# Reading a nanobody interface on a minor tail protein, one replacement at a time

The target is a minor tail protein, and the binder is a nanobody. Residues are numbered sequentially along each chain as shown, not by an antibody scheme.

Target sequence: MSRRLPASDPRVVGGTYFSGYWRMEYVVLEMDTVGDLTWFTVGWQDDRITTHCTAWDPRRDRVISQPSP
Starting nanobody, the first template: QVQLQESGGGLVQAGGSLRLSCAASGSVSSIQLSGWYRQAPGKEREFVAAISSRGSIAYADSVKGRFTISRDNAKNTVYLQMNSLKPEDTAVYYCAVVLKSNLGLFYWGQGTQVTVSS

The predicted pose of the binder on its target:
Amino acid sequence: MSRRLPASDPRVVGGTYFSGYWRMEYVVLEMDTVGDLTWFTVGWQDDRITTHCTAWDPRRDRVISQPSP
Amino acid sequence: QVQLQESGGGLVQAGGSLRLSCAASGSVSSIQLSGWYRQAPGKEREFVAAISSRGSIAYADSVKGRFTISRDNAKNTVYLQMNSLKPEDTAVYYCAVVLKSNLGLFYWGQGTQVTVSS
Repeated sequence: MSRRLPASDPRVVGGTYFSGYWRMEYVVLEMDTVGDLTWFTVGWQDDRITTHCTAWDPRRDRVISQPSP
Repeated sequence: QVQLQESGGGLVQAGGSLRLSCAASGSVSSIQLSGWYRQAPGKEREFVAAISSRGSIAYADSVKGRFTISRDNAKNTVYLQMNSLKPEDTAVYYCAVVLKSNLGLFYWGQGTQVTVSS
């Protein structure tokens, strides 16, 4: 079951992104929407797995790669 | 390059248990994340569980408390212990790994069918 993100948030399962806040790359393993919030389960470059609902900041965050359709 | 082989699927009655295995071969020292996804007919593939090389673990909410992911580094094998199975768990289960050198490139197994009858 997929949930919609705001149009400005490019994240998808399997995509790799750079967090400007954490200054680290991560891969999205799962996205799940509960109420108004989308929760992301991510694998970080430093070998951690975390779940959080951090919004996309287009000024600081970057797309590294996206899975092929 | 990594090759993955799932096993352990089958038919089980609701309330039962199965243990899935995912054996990895090839460049196994490069694996950073190993995990399980599942896909039921007519649905998108969904996350089930993941374990990192340092032992960090996450589960989908729908399986927490029922499923346990674990790893045997000597055998390069990741397991999914599935307890208290429900008909809603019926799906093809896929093993997936992500390598340290490219987090965006998923390697997938061929899948193993799990069918839970009521």

Every structure and every verdict on binding below is a computed prediction of interface quality, and no experiment stands behind any of them.

## 1. Y59E/L103P/G104F

What happens when Y59, near the end of CDR2, becomes glutamate while L103 and G104 in CDR3 become proline and phenylalanine?

The mutant is predicted to impair binding severely, so the template stays as it is. In the template, L103 packs against target residues Y26, V27 and Q45, and the backbone of G104 hydrogen-bonds to target T16. Y59 has no lasting target contact. In the mutant, none of the three new residues is placed reliably. Proline stiffens a backbone and phenylalanine is far bulkier than glycine, so the loop may no longer fit, though the three effects cannot be separated.

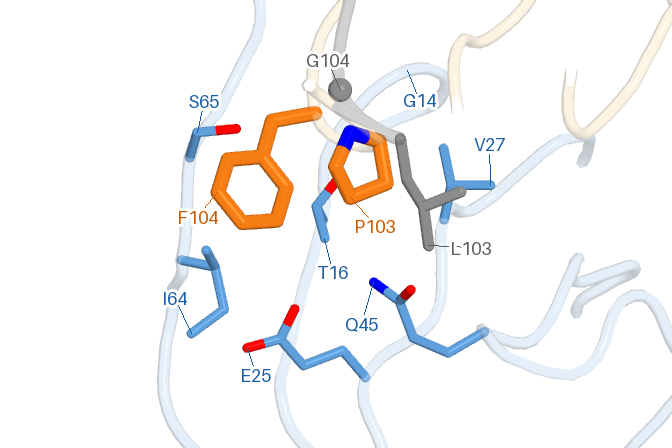
Close-up of L103P and G104F, with the old side chains in gray, the new ones in orange and target residues including T16, V27 and Q45 in blue. Throughout, dashed lines are the polar contacts of just the one model drawn; some don't hold up in repeat predictions, and the text doesn't count them.

## 2. L33W

Could a larger aromatic side chain do better than leucine at position 33 in CDR1?

L33W underperforms the template in silico, by a clear margin, and L33 is kept. The leucine packs on target I49, a small greasy contact. For the tryptophan, the model gives no position firm enough to read contacts from. Since both side chains are largely hydrophobic, the likelier problem is size: the space that holds leucine may not hold tryptophan.

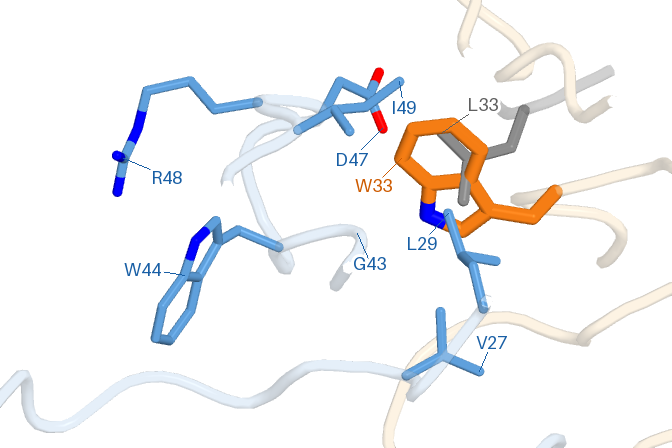
Close-up of L33W, with target residues including L29, D47 and I49.

## 3. A50L/S53T

Two CDR2 positions change together: A50 grows into leucine, and S53 gains a methyl group as threonine. Does the extra bulk help?

It does not: predicted binding drops sharply, and the template is unchanged. A50 only grazes target L29 and I49, while S53 hydrogen-bonds to target D47 through both its backbone and its side chain. After the change, neither residue has a trustworthy placement. Threonine keeps the hydroxyl, so lost polarity is not the obvious culprit; added size may be, but the pair cannot be split.

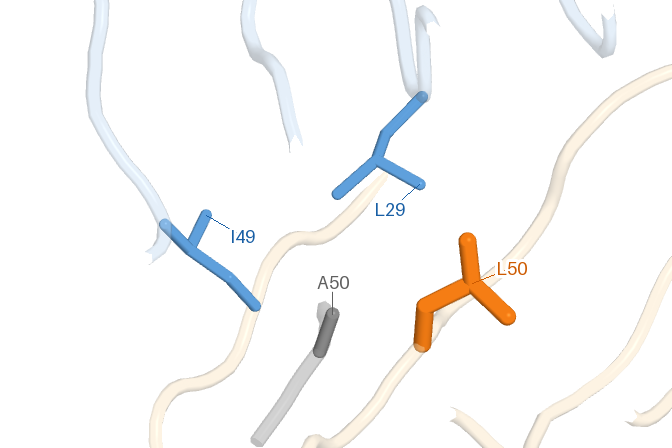
Close-up of A50L, with target residues L29 and I49.

## 4. Y59R

Here Y59 in CDR2 changes alone, to arginine. Does a long, positively charged side chain find something to hold?

Apparently not, as the mutant is predicted to impair binding and Y59 remains. The tyrosine has no steady contact with the target, and the arginine is not modelled with enough certainty to show a new one. The contacts therefore leave this result unexplained. Tyrosine may matter to the nanobody's own packing, but that is a guess.

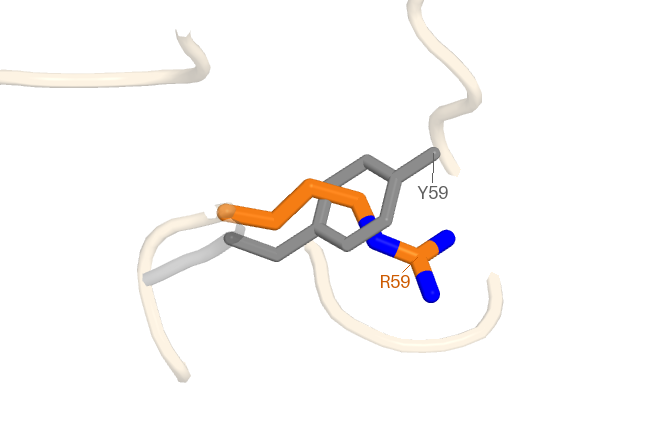
Close-up of Y59R, with no target residue close enough to be drawn.

## 5. S56K

At position 56 in CDR2, what does swapping a small serine for a lysine do?

Predicted binding falls steeply, and the serine stays. S56 packs on target R48 and I49, and its side chain hydrogen-bonds to the backbone of I49. The lysine has no dependable pose. Charge offers a plain explanation: lysine and target R48 are both positive, so placing one beside the other is probably unfavorable.

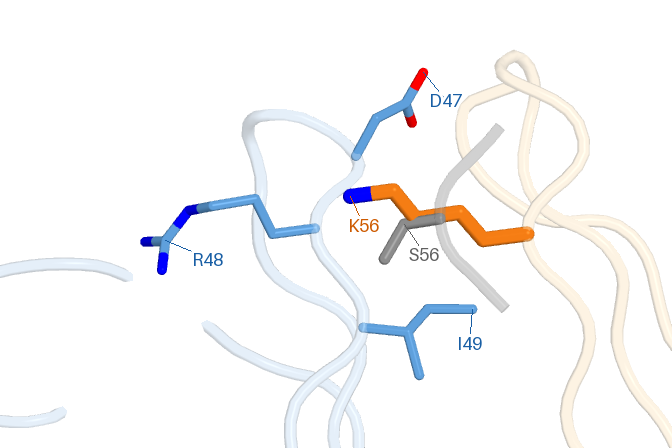
Close-up of S56K, with target residues D47, R48 and I49.

## 6. V28I/S56D

The same position 56 now receives an aspartate, while V28 in CDR1 becomes isoleucine. What does a negative charge do there?

This mutant outperforms the template in silico, so I28 and D56 are both carried forward. D56 preserves what S56 had: packing on target R48 and I49, and a side-chain hydrogen bond to the backbone of I49. Position 28 has no steady target contact before or after. The gain comes despite losses in CDR3, where L103 no longer packs on V27 and G104 drops its hydrogen bond to T16. A negative charge near positive R48 is a reasonable explanation, although V28I has not been tested apart from it.

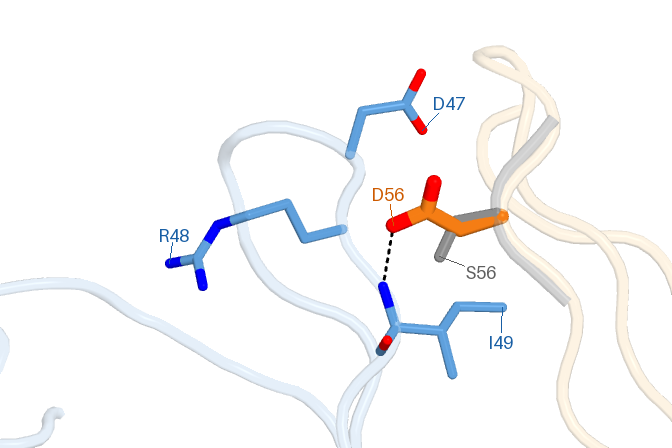
Close-up of S56D, with target residues D47, R48 and I49.

## 7. R54G

R54 in CDR2 is the next to go, trimmed to glycine. How much does the design rely on that long side chain?

Very little, it seems: the mutant is predicted to bind about as well as the template, which is retained. R54 packs on target D47 and R48, whereas G54 merely grazes D47. Losing that packing might be expected to hurt, but arginine also sits close to R48, which carries the same charge. Relief from that repulsion may offset the lost contact.

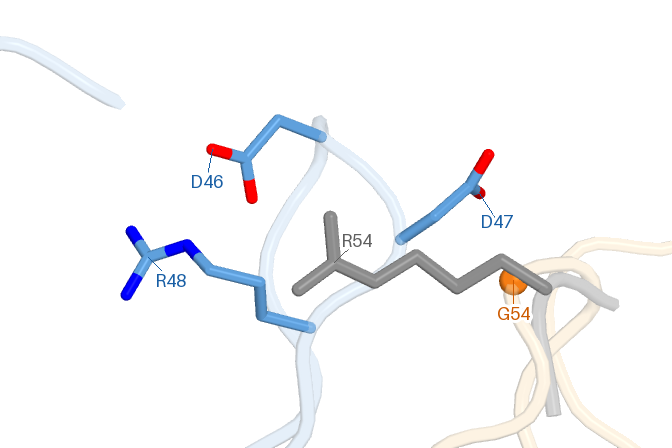
Close-up of R54G, with target residues D46, D47 and R48.

## 8. S52G/R54H/F106L

Two CDR2 residues and one in CDR3 change: S52 to glycine, R54 to histidine, F106 to leucine. Can the interface absorb all three?

The prediction is a heavy loss, and none is adopted. In the template, the side chain of S52 hydrogen-bonds to the backbone of target D47 and also packs on I49; R54 packs on D47 and R48; F106 packs on G14 and V27. No replacement is positioned with confidence. Glycine has no side chain to make the S52 hydrogen bond, which may contribute, but the blame cannot be divided.

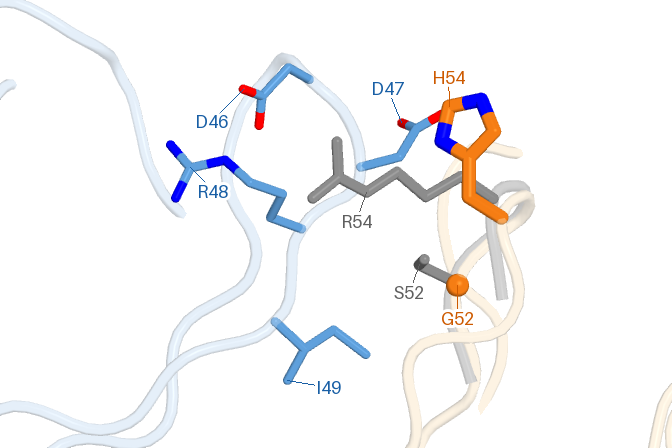
Close-up of S52G and R54H, with target residues D46, D47, R48 and I49.

## 9. S52D/L103E

What if S52 in CDR2 and L103 in CDR3 both become acidic?

In silico the mutant falls far below the template, and both originals stay. S52 hydrogen-bonds through its side chain to the backbone of D47 and packs on I49, while L103 packs on target Q45. The model cannot settle either acidic residue. Aspartate at 52 would bring a negative charge close to negative D47, a likely source of repulsion; how much L103E adds is unknown.

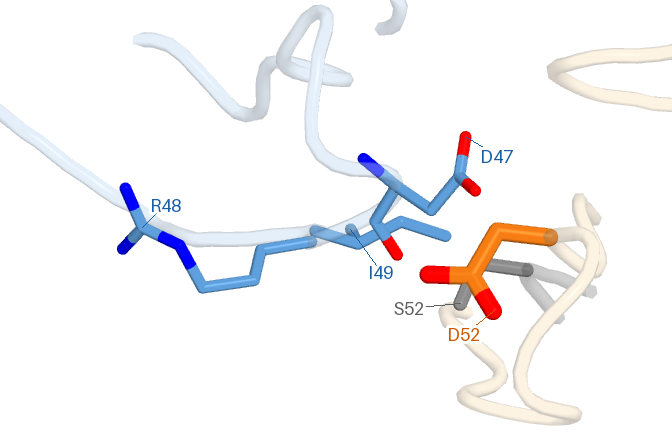
Close-up of S52D, with target residues D47, R48 and I49.

## 10. I57V

I57 in CDR2 loses a single methylene group on becoming valine. Is so small a trim noticeable?

It is: binding is predicted to be impaired, and I57 is kept. Yet the contacts look no poorer. Both side chains only brush target I49, and the backbone of G104 even regains its hydrogen bond to T16. Nothing visible at the interface accounts for the decline.

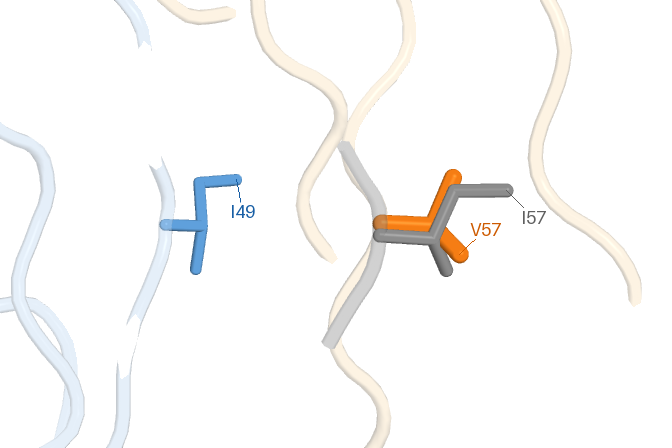
Close-up of I57V, with target residue I49.

## 11. I51Y

Would an aromatic residue with a hydroxyl improve on isoleucine at position 51 in CDR2?

The mutant underperforms badly in silico, so the template does not change. Position 51 touches target I49 only lightly, with either residue. The visible loss is elsewhere: Q32 in CDR1 gives up its side-chain hydrogen bond to the backbone of Q45. Tyrosine is larger and more polar than isoleucine, so it may disturb the surrounding loops.

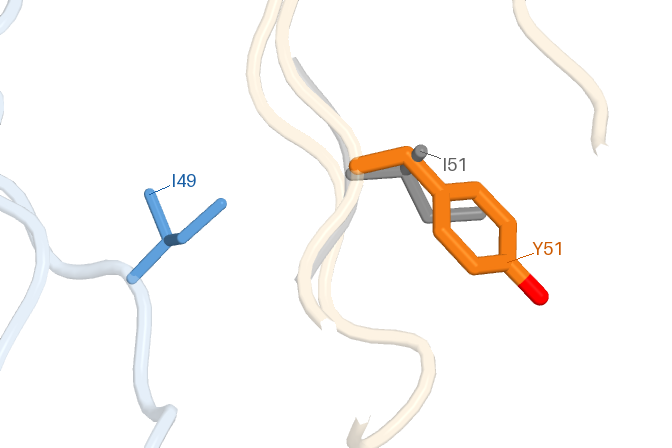
Close-up of I51Y, with target residue I49.

## 12. S53Y/R54Y

Tyrosine is common in antibody binding loops. What do two in a row do at positions 53 and 54 of CDR2?

They are predicted to impair binding, and S53 and R54 remain. Several contacts with target D47 survive: both tyrosines hydrogen-bond to it through their backbones, Y54 packs on it, and S52 gains a hydrogen bond to it. However, Y54 no longer packs on R48, nor does D56, and Q32 loses both its hydrogen bond to the backbone of Q45 and its packing on D47. The added bulk may push neighbors out of place, though the two tyrosines cannot be judged separately.

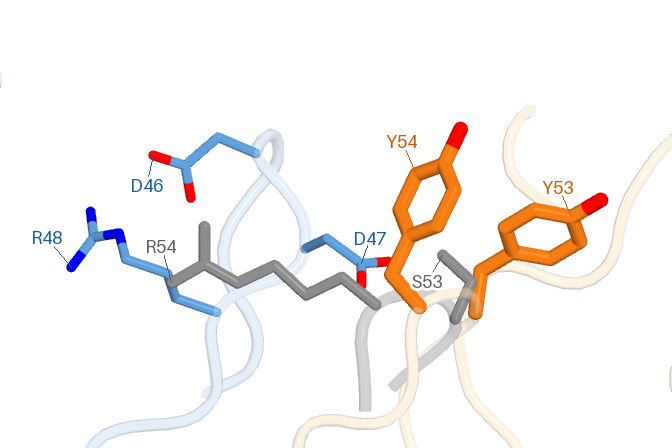
Close-up of S53Y and R54Y, with target residues D46, D47 and R48.

## 13. L33R/F106L

Can position 33 in CDR1 take a charged arginine while F106 in CDR3 becomes leucine?

Predicted binding collapses, and neither replacement is taken up. L33 packs on target L29 and I49, and F106 on G14 and V27. Neither new residue is reliably placed. Arginine is long and charged, a poor substitute for leucine beside two hydrophobic residues, but F106L may share responsibility.

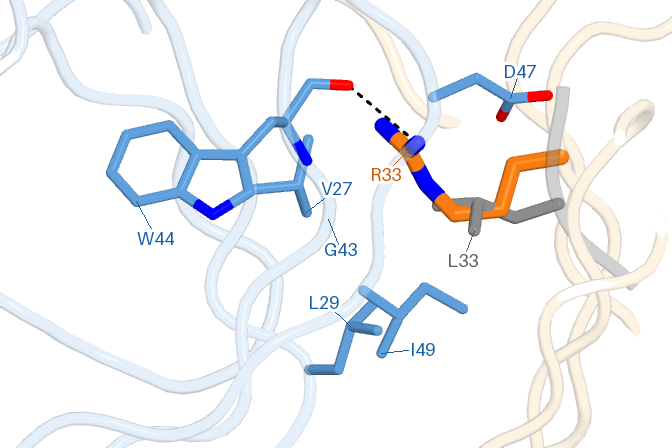
Close-up of L33R, with target residues including L29, D47 and I49.

## 14. A50G/S52G/L103I

This mutant removes side chains from A50 and S52 in CDR2 and exchanges L103 in CDR3 for its isomer, isoleucine. Does the interface tolerate it?

No; the computed result is much worse, and the template holds. S52 loses the side chain that hydrogen-bonds to the backbone of D47 and packs on I49. A50 had only slight contact with L29 and I49, and L103 had packed on Q45. The new arrangement is too uncertain to interpret. Glycine also makes a backbone more flexible, which may unsettle CDR2, but no single change can be held accountable.

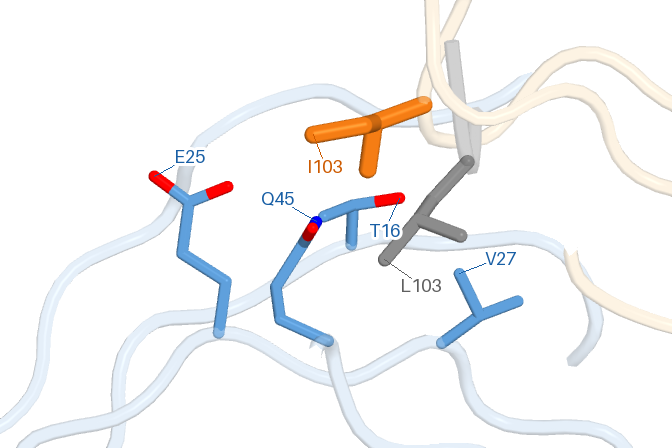
Close-up of L103I, with target residues T16, E25, V27 and Q45.

## 15. Q32K/G104S/F106D

Q32 in CDR1 becomes lysine, while in CDR3 G104 becomes serine and F106 becomes aspartate. What does this more polar trio do?

It outperforms the template in silico, and K32, S104 and D106 all join it. K32 forms a salt bridge with target D47 and keeps a side-chain hydrogen bond to the backbone of Q45, though the one to W44 is gone. D106 gives up the packing of F106 on G14 and V27. Meanwhile V98 now packs on V27, and L103 packs on T16 and hydrogen-bonds to it through its backbone. D56 no longer packs on R48. The rearranged CDR3 contacts may compensate for the lost phenylalanine, but which replacement drives the gain is unresolved.

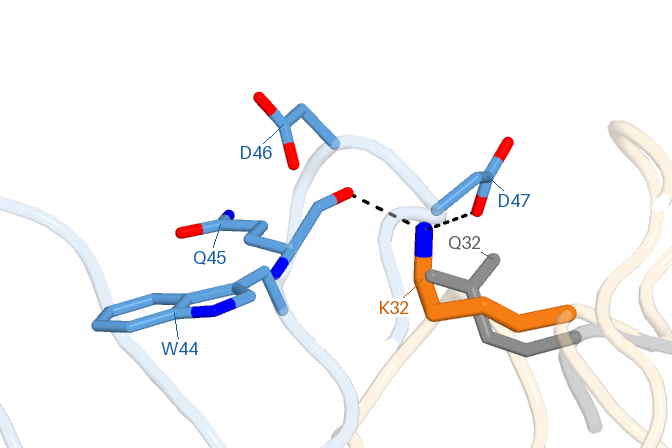
Close-up of Q32K, with target residues W44, Q45, D46 and D47.

## 16. L33Y/L105V

Suppose L33 in CDR1 becomes tyrosine and L105 in CDR3 shrinks to valine. Is either leucine dispensable?

The pair is predicted to impair binding severely, so both leucines stay. L33 packs on target L29 and L105 on G14; the replacements have no well-defined positions. Tyrosine is bulkier and more polar than leucine, and valine is smaller, so either could spoil the fit.

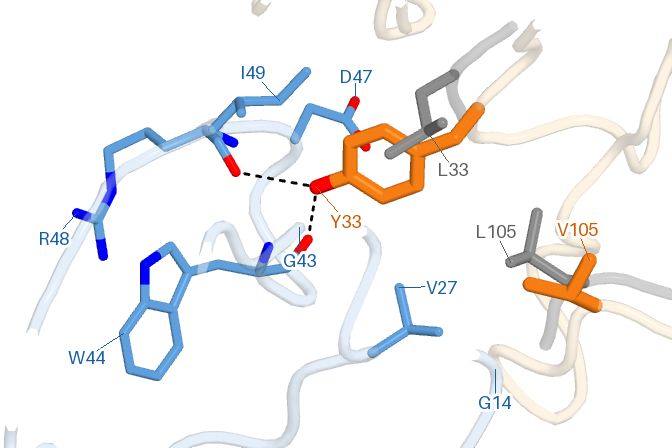
Close-up of L33Y and L105V, with target residues including G14, V27, D47 and I49.

## 17. S53L/S104T

S53 in CDR2 becomes leucine and S104 in CDR3 becomes threonine. Does giving up a hydroxyl at position 53 matter?

The mutant is predicted to perform on a par with the template, which is left alone. S53 hydrogen-bonds to target D47 through its side chain; L53 cannot, and only skims D47. T104 touches T16 and S65 lightly, much as S104 touched T16. The S53 hydrogen bond may therefore be worth little, unless S104T hides a cost.

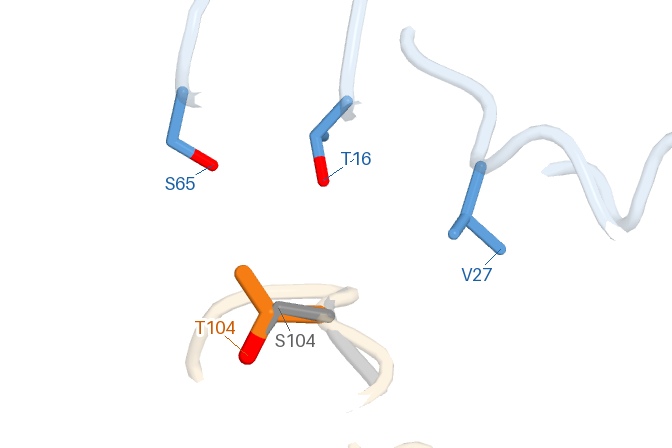
Close-up of S104T, with target residues T16, V27 and S65.

## 18. K32L/D56N/V98I

Three positions move: K32 in CDR1 to leucine, D56 in CDR2 to asparagine and V98 in CDR3 to isoleucine. Two charges disappear. Where does that leave the design?

Behind the template, according to the prediction, and nothing is adopted. L32 packs on target D47 but has lost the salt bridge and the hydrogen bond to the backbone of Q45. N56 retains its side-chain hydrogen bond to the backbone of I49 and its packing there, and I98 still packs on V27. There are even gains, with L33 packing on G43 and S52 both hydrogen-bonding to and packing on D47. Losing the negative charge at 56, near R48, may weigh against these, but the trio hides individual effects.

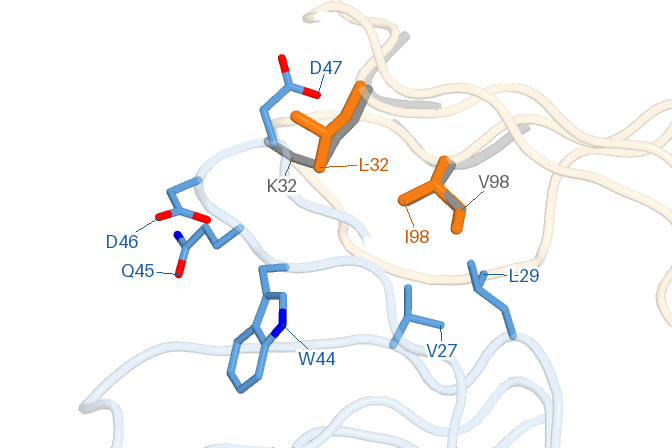
Close-up of K32L and V98I, with target residues including V27, Q45 and D47.

## 19. K32L

Now K32L stands alone, with D56 and V98 untouched. Is the lysine's salt bridge worth keeping?

Surprisingly, the mutant is predicted to improve binding, and L32 enters the template. The salt bridge to D47 and the contacts with Q45 vanish, leaving L32 packed on D47. Around it, S52 also packs on D47, and the backbones of S53 and R54 hydrogen-bond to it. These CDR2 contacts may more than repay the lost charge pair. The comparison also suggests that the harm in the previous mutant came with D56N, V98I or their combination.

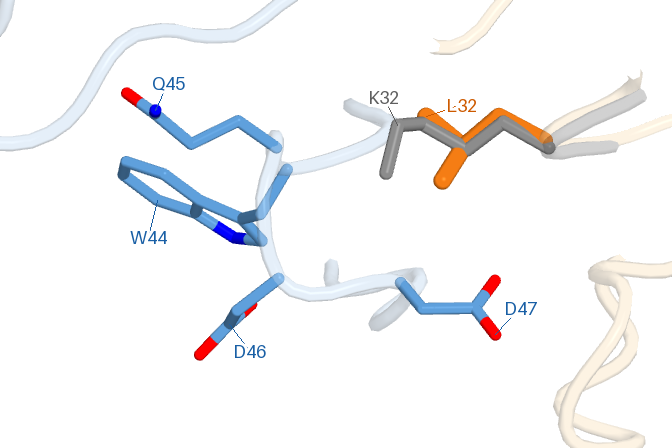
Close-up of K32L, with target residues W44, Q45, D46 and D47.

## The best design

The last template is the best design overall. It carries V28I, Q32L, S56D, G104S and F106D, and is predicted to bind far better than the starting nanobody, with moderate confidence in its modelled interface.

Best design: QVQLQESGGGLVQAGGSLRLSCAASGSISSILLSGWYRQAPGKEREFVAAISSRGDIAYADSVKGRFTISRDNAKNTVYLQMNSLKPEDTAVYYCAVVLKSNLSLDYWGQGTQVTVSS

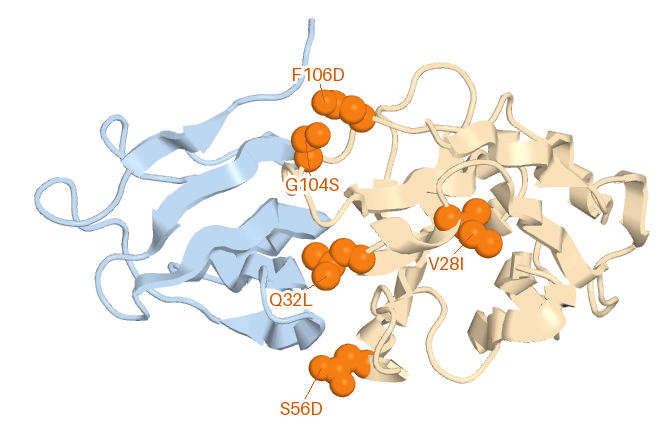
The whole final complex, with the target in pale blue, the binder in pale orange and the side chains that differ from the start as orange spheres.

## What this target wants from a binder

The predictions favor a CDR2 that gathers around target D47, R48 and I49. Position 52 suits a small side chain that can hydrogen-bond, such as serine; glycine and aspartate both appear only in mutants that fare much worse, always with other changes. Position 56 favors a negative charge: aspartate appears in a gain, lysine alone does serious harm, and asparagine belongs to a losing trio. Positions 53 and 54 look more forgiving, since R54G alone changes little, but paired tyrosines are disfavored.

In CDR1, position 33 favors leucine against target L29. Tryptophan alone is worse, and tyrosine and arginine appear only in poor combinations. Position 32 favors leucine over lysine, a reminder that a salt bridge is not automatically a gain.

In CDR3, L103 reaches T16, E25, Y26 and Q45, and L105 packs on G14. Every mutant that alters either leucine does badly, though never in isolation. Aspartate at 106 is acceptable alongside its partner changes, so the original phenylalanine is not essential.

Finally, the predictions advise against disturbing I51, I57 and Y59, even though they touch the target little or not at all. The general lesson is to add charge only where the target's own charge welcomes it, to be wary of bulk in tight places, and to test combined replacements singly before crediting any of them.